# A minibinder against an Asp23 family protein

The target is an actinomycete protein of the Asp23 family, with a function related to the cell envelope.

Target sequence: MTPRSELTRSLLSVLDGIPGLRPASPAPSPVGGGVPWNLDALAVGIDDDLVEIRVVALALPLPPLLRAAEAALSTALEGTRWNDARLRLVVTDVDDGALAPRSRE

Its binding site combines an exposed strand edge, a neighbouring helix with a hydrophobic face, and a partly charged stretch near the C-terminus. The binder has 80 residues.

Starting binder sequence: HLIINLGKGEVELTYTLENAKIALKFAERMVKNPPKGRKRVKVKMYVPFEPGDEEPPVLDLNITYKQLKRLLIMLLEDLQ

The predicted pose of the binder on its target:
């Protein structure tokens, strides 16, 4: 397990603990056999100076959700070689459920 | 910071109350008078936690004008 792969797993674990966000990964394939088990890792970009995490918003309001995510993700960088890297959080989609009219029924 | 490029179907803004209100009026106009051949708008919205945040979270979306309108209404509700 490389340090970059360990960080990716740590960042994805942090995202899993944040209700209202999910990794902006390709739709899971039902094939299973020829597709990497960690497609969510494609939502994480790690460079020497920049860690970029792409997410889909599942709930609103966004600013407190994004603030909590940024803080938690930044904490995951501490103690790693990416401690001083910039963290970029990108929302690439807002789920239709988050935009649905309330109390339709 | 607010840029609306009708010709390219692009909206870029920093998330503030003023910008959100302006962008909402634009979205409402586009829903009422949809442009021919272009139903989607590329939206880049920066959500700084404090003034001068150099790497704010960003929404980088390709959505319909109806979805943009709905998103901005809900975000404005959160600001109030």
């Amino acid at each position: 397990m490389t340090p970059r792969s360990e960080l990716t797993r740590s960042l994805l674990s942090v995202l899993d603990g944040i209700p209202g966000l999910r990794p902006a990964s390709p739709a899971p394939s039902p094939v299973g056999g020829g597709v990497p088990w960690n497609l969510d890792a494609l939502a994480v970009g790690i460079d020497d100076d920049l860690v970029e995490i792409r997410v889909v918003a599942l709930a609103l309001p966004l600013p407190p959700l994004l603030r909590a995510a940024e803080a938690a993700l930044s904490t995951a960088l501490e103690g790693t070689r990416w401690n001083d890297a910039r963290l970029r959080l990108v929302v690439t989609d807002v789920d239709d459920g988050a935009l649905a009219p309330r109390s339709r029924e | 910071h607010l840029i609306i490029n009708l010709g390219k179907g692009e909206v870029e803004l920093t998330y503030t109350l003023e910008n959100a209100k302006i962008a909402l009026k634009f979205a409402e106009r586009m829903v009422k008078n949809p442009p021919k051949g272009r139903k989607r708008v590329k939206v880049k919205m920066y959500v700084p936690f404090e003034p001068g945040d150099e790497e704010p979270p960003v929404l980088d979306l390709n959505i319909t004008y109806k979805q943009l309108k709905r998103l901005l209404i809900m975000l404005l509700e959160d600001l109030q």

All structures and binding outcomes here are computed predictions, and none comes from an experiment.

The binder's fourth strand pairs with target Leu89 and Val91. The loop before it covers target Pro63, Leu66, Arg67 and Glu70, while the binder's second helix lies against target Leu60, Pro61 and Leu99. Each mutant is built on and compared with the reference, the best design so far, which is initially the starting binder.

## The paired strand and the loop before it

Binder Val58 to Glu changes a strand residue that makes backbone hydrogen bonds with target Leu89 and Val91 and rests against Val90. The predicted verdict on binding is unfavorable. No reliable pose emerges, but glutamate probably makes a poorer strand former and a poorer neighbour for Val90.

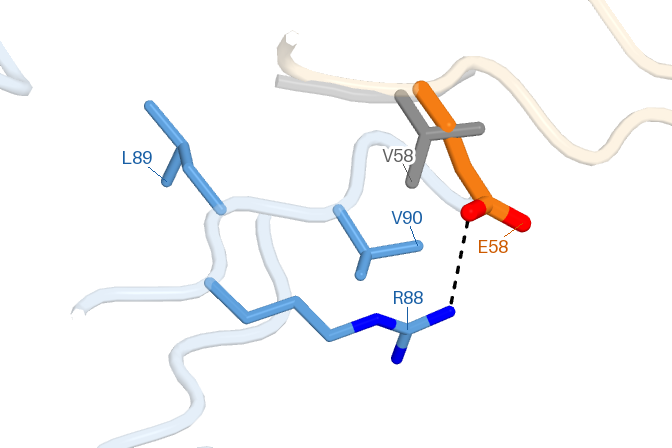
Binder Val58 to Glu, with the old side chain gray, the new one orange, and target Arg88, Leu89 and Val90 blue. Here and below, any dashes link polar atoms that lie close in one sampled model; a bond that most other predictions lack is treated as absent in the text.

Binder Phe49 to Asp replaces a loop ring lying across target Leu66, Arg67 and Glu70. This mutant is predicted to bind far less strongly than the reference. Its placement is uncertain; presumably aspartate uncovers Leu66 and brings a negative charge near Glu70.

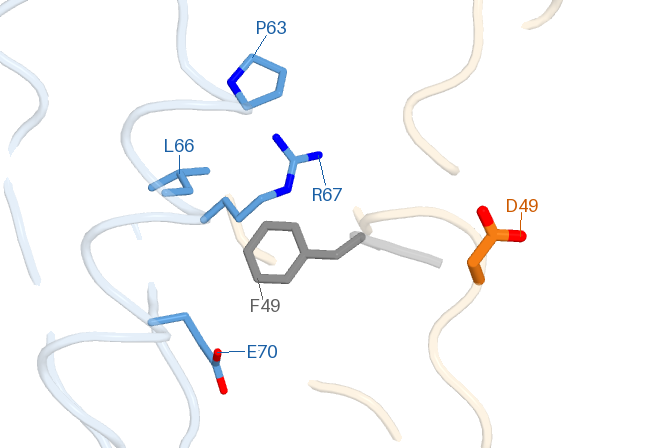
Binder Phe49 to Asp, laid onto the reference pose, with target Pro63, Leu66, Arg67 and Glu70.

Binder Pro57 to Ile comes with Asp60 to Lys. The proline sits against target Leu66 and Leu89, and the aspartate's backbone pairs with target Val91. Together the swaps are expected to be very detrimental to binding. No convincing complex forms. The strand's approach may be distorted, though neither swap can be blamed alone.

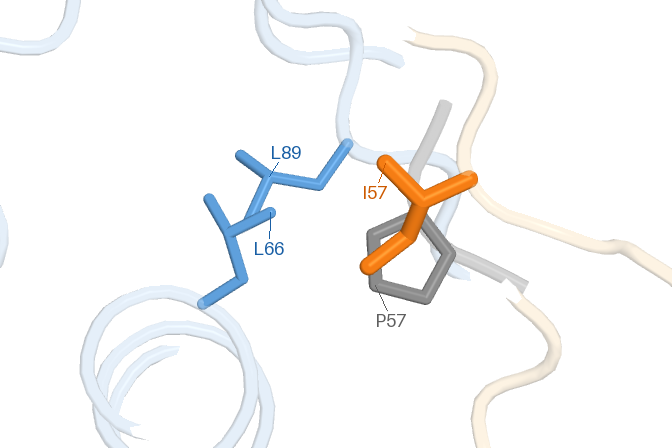
Binder Pro57 to Ile, with target Leu66 and Leu89.

Binder Phe49 to Tyr and Val58 to Ile enlarge the residues facing the target helix and target Val90, respectively. The computed verdict is unfavorable. The pose is unresolved, and one or both sites may lack room for extra bulk.

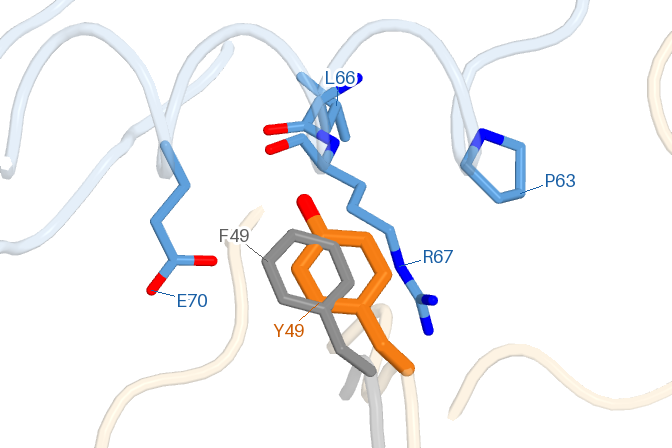
Binder Phe49 to Tyr, with target Pro63, Leu66, Arg67 and Glu70.

## The flanks of the interface

Binder Glu55 to Gln and Asp78 to Met remove two acids. The first forms salt bridges from the loop to target Arg86 and Arg88, and the second, on the helix, touches target Pro61. Predicted binding is far weaker. With no dependable pose, lost attraction to the target's arginines is only a plausible reading, and either swap could be responsible.

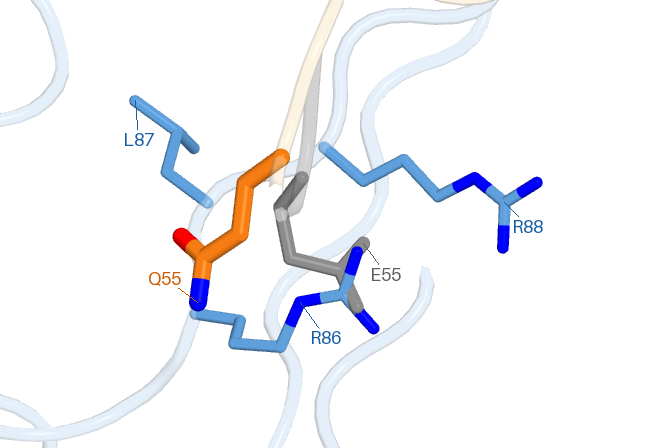
Binder Glu55 to Gln, with target Arg86, Leu87 and Arg88.

Binder Arg70 to Lys is paired with Asp78 to Thr, again beside target Pro61. The arginine lies along target Leu99 and Pro101 and hydrogen-bonds to the Leu99 backbone. The pair is expected to harm binding. No clear arrangement results; the shorter lysine may miss that bond, or the lost acid may matter.

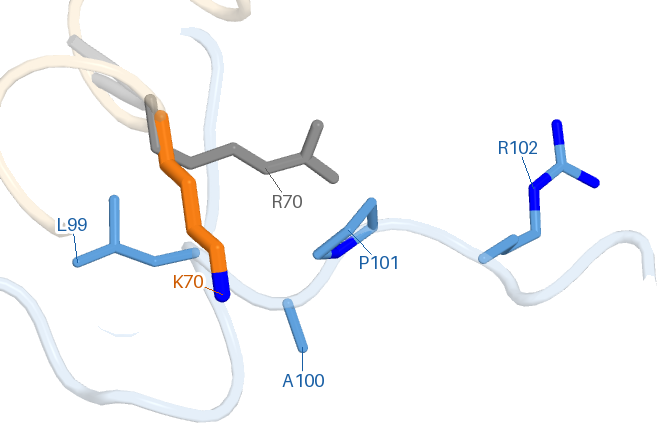
Binder Arg70 to Lys, with target Leu99, Ala100, Pro101 and Arg102.

Binder Asp78 to Val changes the neighbour of target Pro61 on its own. The modelled verdict is strongly unfavorable. The binder cannot be placed with confidence. Every mutant lacking this aspartate fares worse, which suggests that its charge is useful here, perhaps because target Arg102 is nearby.

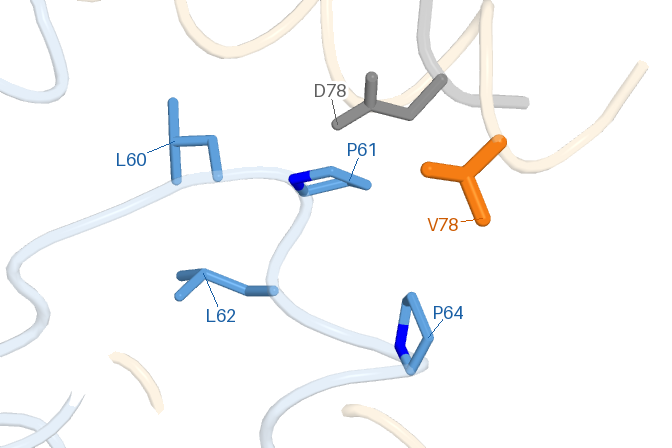
Binder Asp78 to Val, with target Leu60, Pro61, Leu62 and Pro64.

## The binder's loops

Binder Pro56 to Trp alters a residue that only grazes target Leu89. The mutant is predicted to bind less strongly. It has no settled pose, and I suspect the proline helps shape the loop as it enters the strand.

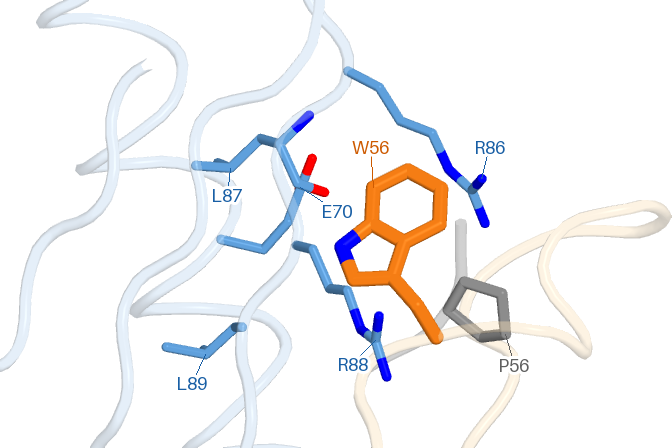
Binder Pro56 to Trp, with target Glu70 and Arg86 through Leu89.

Binder Lys8 to Glu reverses a loop charge that has no lasting contact with the target. The swap is expected to be neutral for binding, and it is not kept. Glutamate finds no partner either, which probably explains the indifference. Binder Met74 loses touch with target Leu99 at no evident cost.

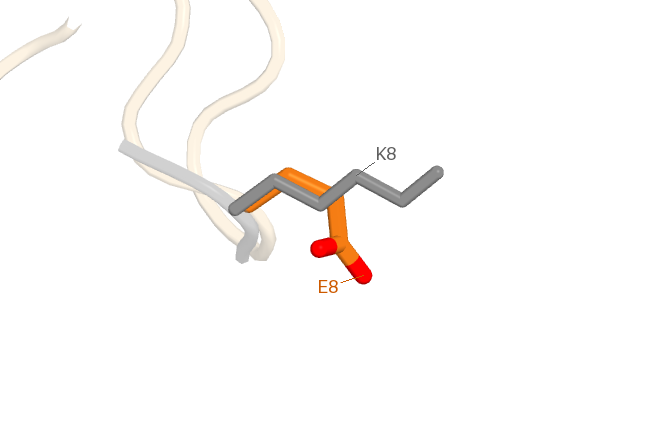
Binder Lys8 to Glu, with no target residue near enough to draw.

Binder Phe49 to Leu puts an aliphatic side chain where the ring meets target Leu66, Arg67 and Glu70. The predicted verdict is strongly favorable, and this mutant becomes the reference. Leucine keeps those contacts, reaches target Pro63 as binder Val47 lets go of it, and adds a hydrogen bond from its backbone to Arg67. A smaller side chain that is still hydrophobic seems to seat the loop better.

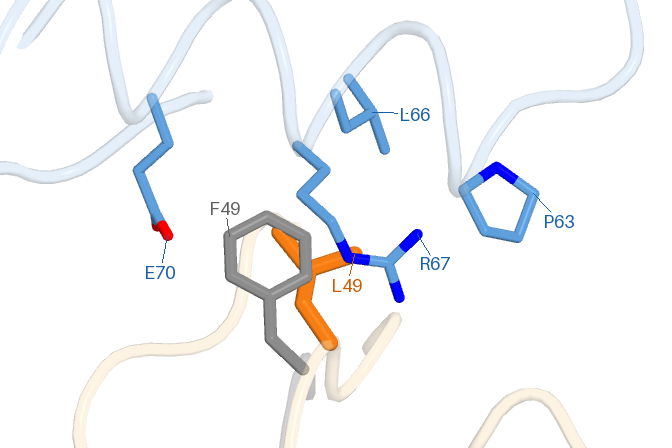
Binder Phe49 to Leu, with target Pro63, Leu66, Arg67 and Glu70.

## Around the strand and second helix

Binder Val58 to Lys and Leu61 to Arg place positive charges on the strand. The valine touches target Val90, and the leucine touches target Thr92, Asp93 and Val94. Computed binding is far weaker than for the reference. No trustworthy pose appears. Long charged side chains probably replace this nonpolar packing poorly, although their separate effects are unknown.

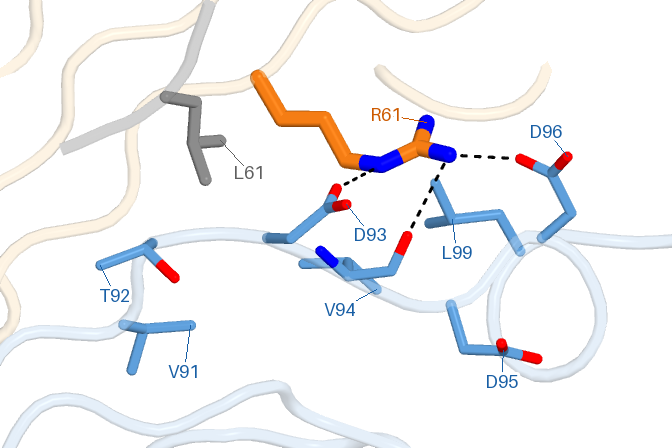
Binder Leu61 to Arg, with target Val91 through Asp96 and Leu99.

Binder Leu75 to Phe enlarges a helix residue that just brushes target Leu62. The swap is predicted to be detrimental. The ring does settle against Leu62, but binder Glu77 loses its salt bridge to target Arg102, so the added bulk may shift the helix end.

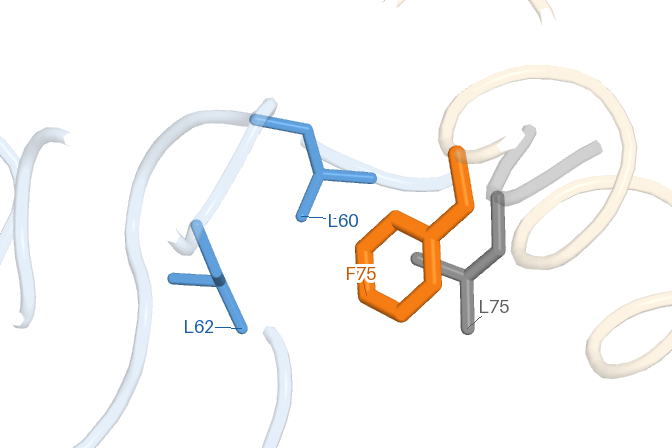
Binder Leu75 to Phe, with target Leu60 and Leu62.

Binder Glu55 to Asn comes with Leu76 to Val. The glutamate pairs with target Arg86 and Arg88, while the helical leucine makes no persistent target contact. The computed verdict is favorable, and both swaps enter the reference. Asn55 trades the salt bridges for a hydrogen bond to the target Leu87 backbone, Val76 stays clear, and binder Gln67 gains a hydrogen bond to target Asp96. The bond to Leu87 may secure the strand edge, but neither swap is tested alone.

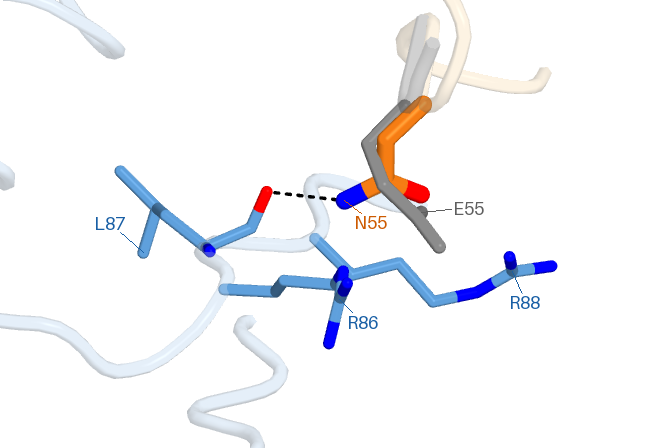
Binder Glu55 to Asn, with target Arg86, Leu87 and Arg88.

## From the loop into the strand

Binder Pro51 to Glu changes a loop position with no regular target partner. The mutant is predicted to bind about as strongly as the reference, which stays unchanged. Glutamate also remains out of contact, the likely reason it is tolerated.

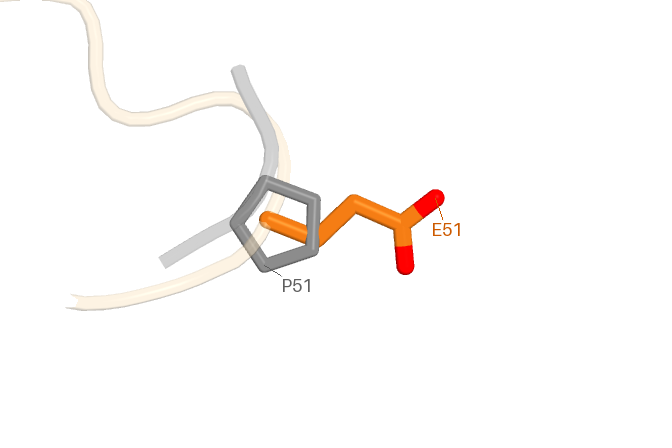
Binder Pro51 to Glu, with no target residue near enough to draw.

Binder Pro57 to Leu replaces the ring nestled against target Leu66 and Leu89. The swap is expected to damage binding severely. No well-defined complex results. As the mutant carrying isoleucine here also suggests, hydrophobicity alone seems unable to replace proline's compact shape and constrained backbone.

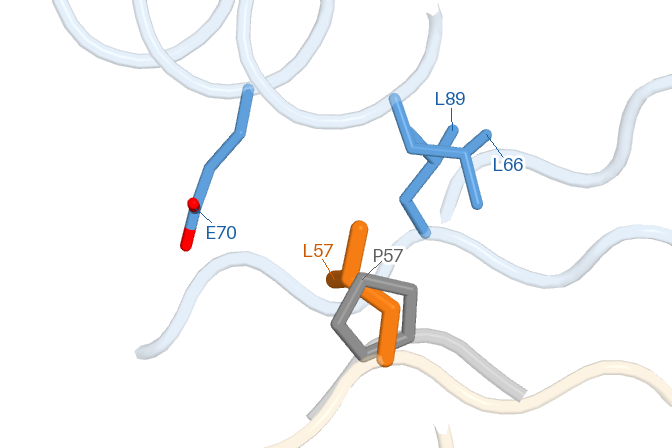
Binder Pro57 to Leu, with target Leu66, Glu70 and Leu89.

Binder Asp60 to Phe alters a strand residue that meets target Val91 through its backbone. The predicted verdict is unfavorable. The pairing survives and the ring gains contact with target Val90, so the contacts do not explain the loss.

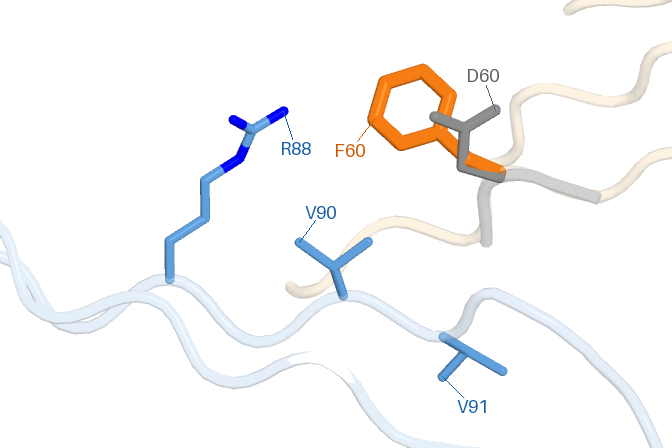
Binder Asp60 to Phe, with target Arg88, Val90 and Val91.

## Facing the target's helices

Binder Tyr15 to Trp enlarges a loop aromatic resting on target Pro63. Modelled binding is weaker than for the reference. Tryptophan still touches Pro63, while binder Leu61 and Leu71 gain contacts with target Val91 and Leu60, respectively. Nothing in these contacts accounts for the decline.

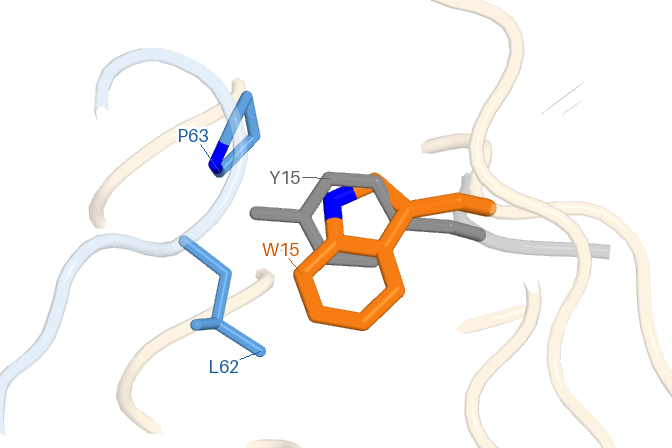
Binder Tyr15 to Trp, with target Leu62 and Pro63.

Binder Gln67 to Lys changes a helix residue that hydrogen-bonds to target Asp96 and leans on Leu99. The swap is predicted to benefit binding, and it is kept. Lysine forms salt bridges with target Asp93 and Asp96, bonds to the Val94 backbone and still touches Leu99. Binder Leu71 takes over the Val94 contact from Leu61. The gain probably comes from matching a positive charge to this acidic patch.

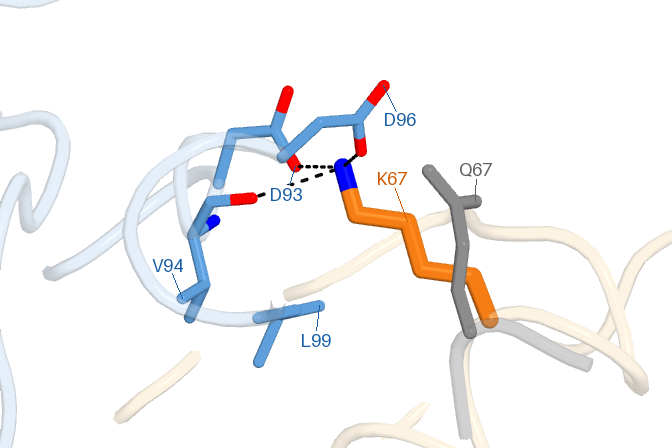
Binder Gln67 to Lys, with target Asp93, Val94, Asp96 and Leu99.

## The whole interface

The best design carries Phe49 to Leu, Glu55 to Asn, Gln67 to Lys and Leu76 to Val. Its interface is modelled with confidence, and its predicted binding is far better than that of the starting binder.

Final binder sequence: HLIINLGKGEVELTYTLENAKIALKFAERMVKNPPKGRKRVKVKMYVPLEPGDENPPVLDLNITYKKLKRLLIMLVEDLQ

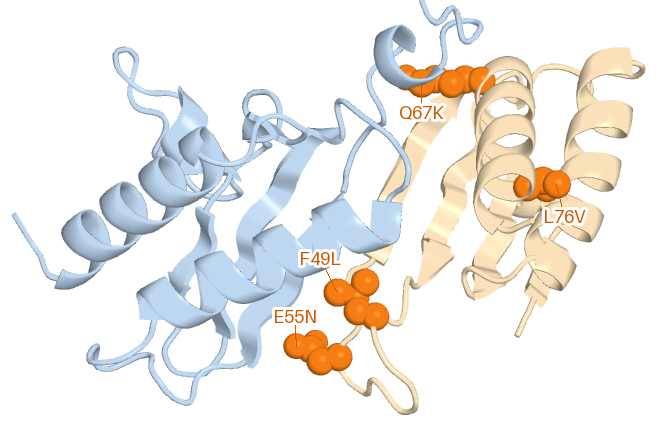
The final complex, with the target pale blue, the binder pale orange, and side chains that differ from the start as orange spheres.

The predictions favor a binder strand that pairs with target Leu89 and Val91 through positions 58 and 60, with nonpolar Val58, Leu59 and Leu61 packing alongside. Over the target helix they favor leucine at binder position 49, the largest single gain, and proline at 57. Asparagine at 55, favored together with Val76, reaches target Arg86 and the Leu87 backbone in the final model.

On the binder helix, the preferred design puts lysine at 67 against target Asp93 and Asp96, nonpolar Leu71 and Met74 against target Leu99, and acids at 77 and 78 against target Arg102.

The predictions argue against an acid at binder position 49, charge at 58, and replacing Pro56, Pro57 or Asp78. They also disfavor the larger aromatics tried at 15, 60 and 75, even though those mutants add contacts.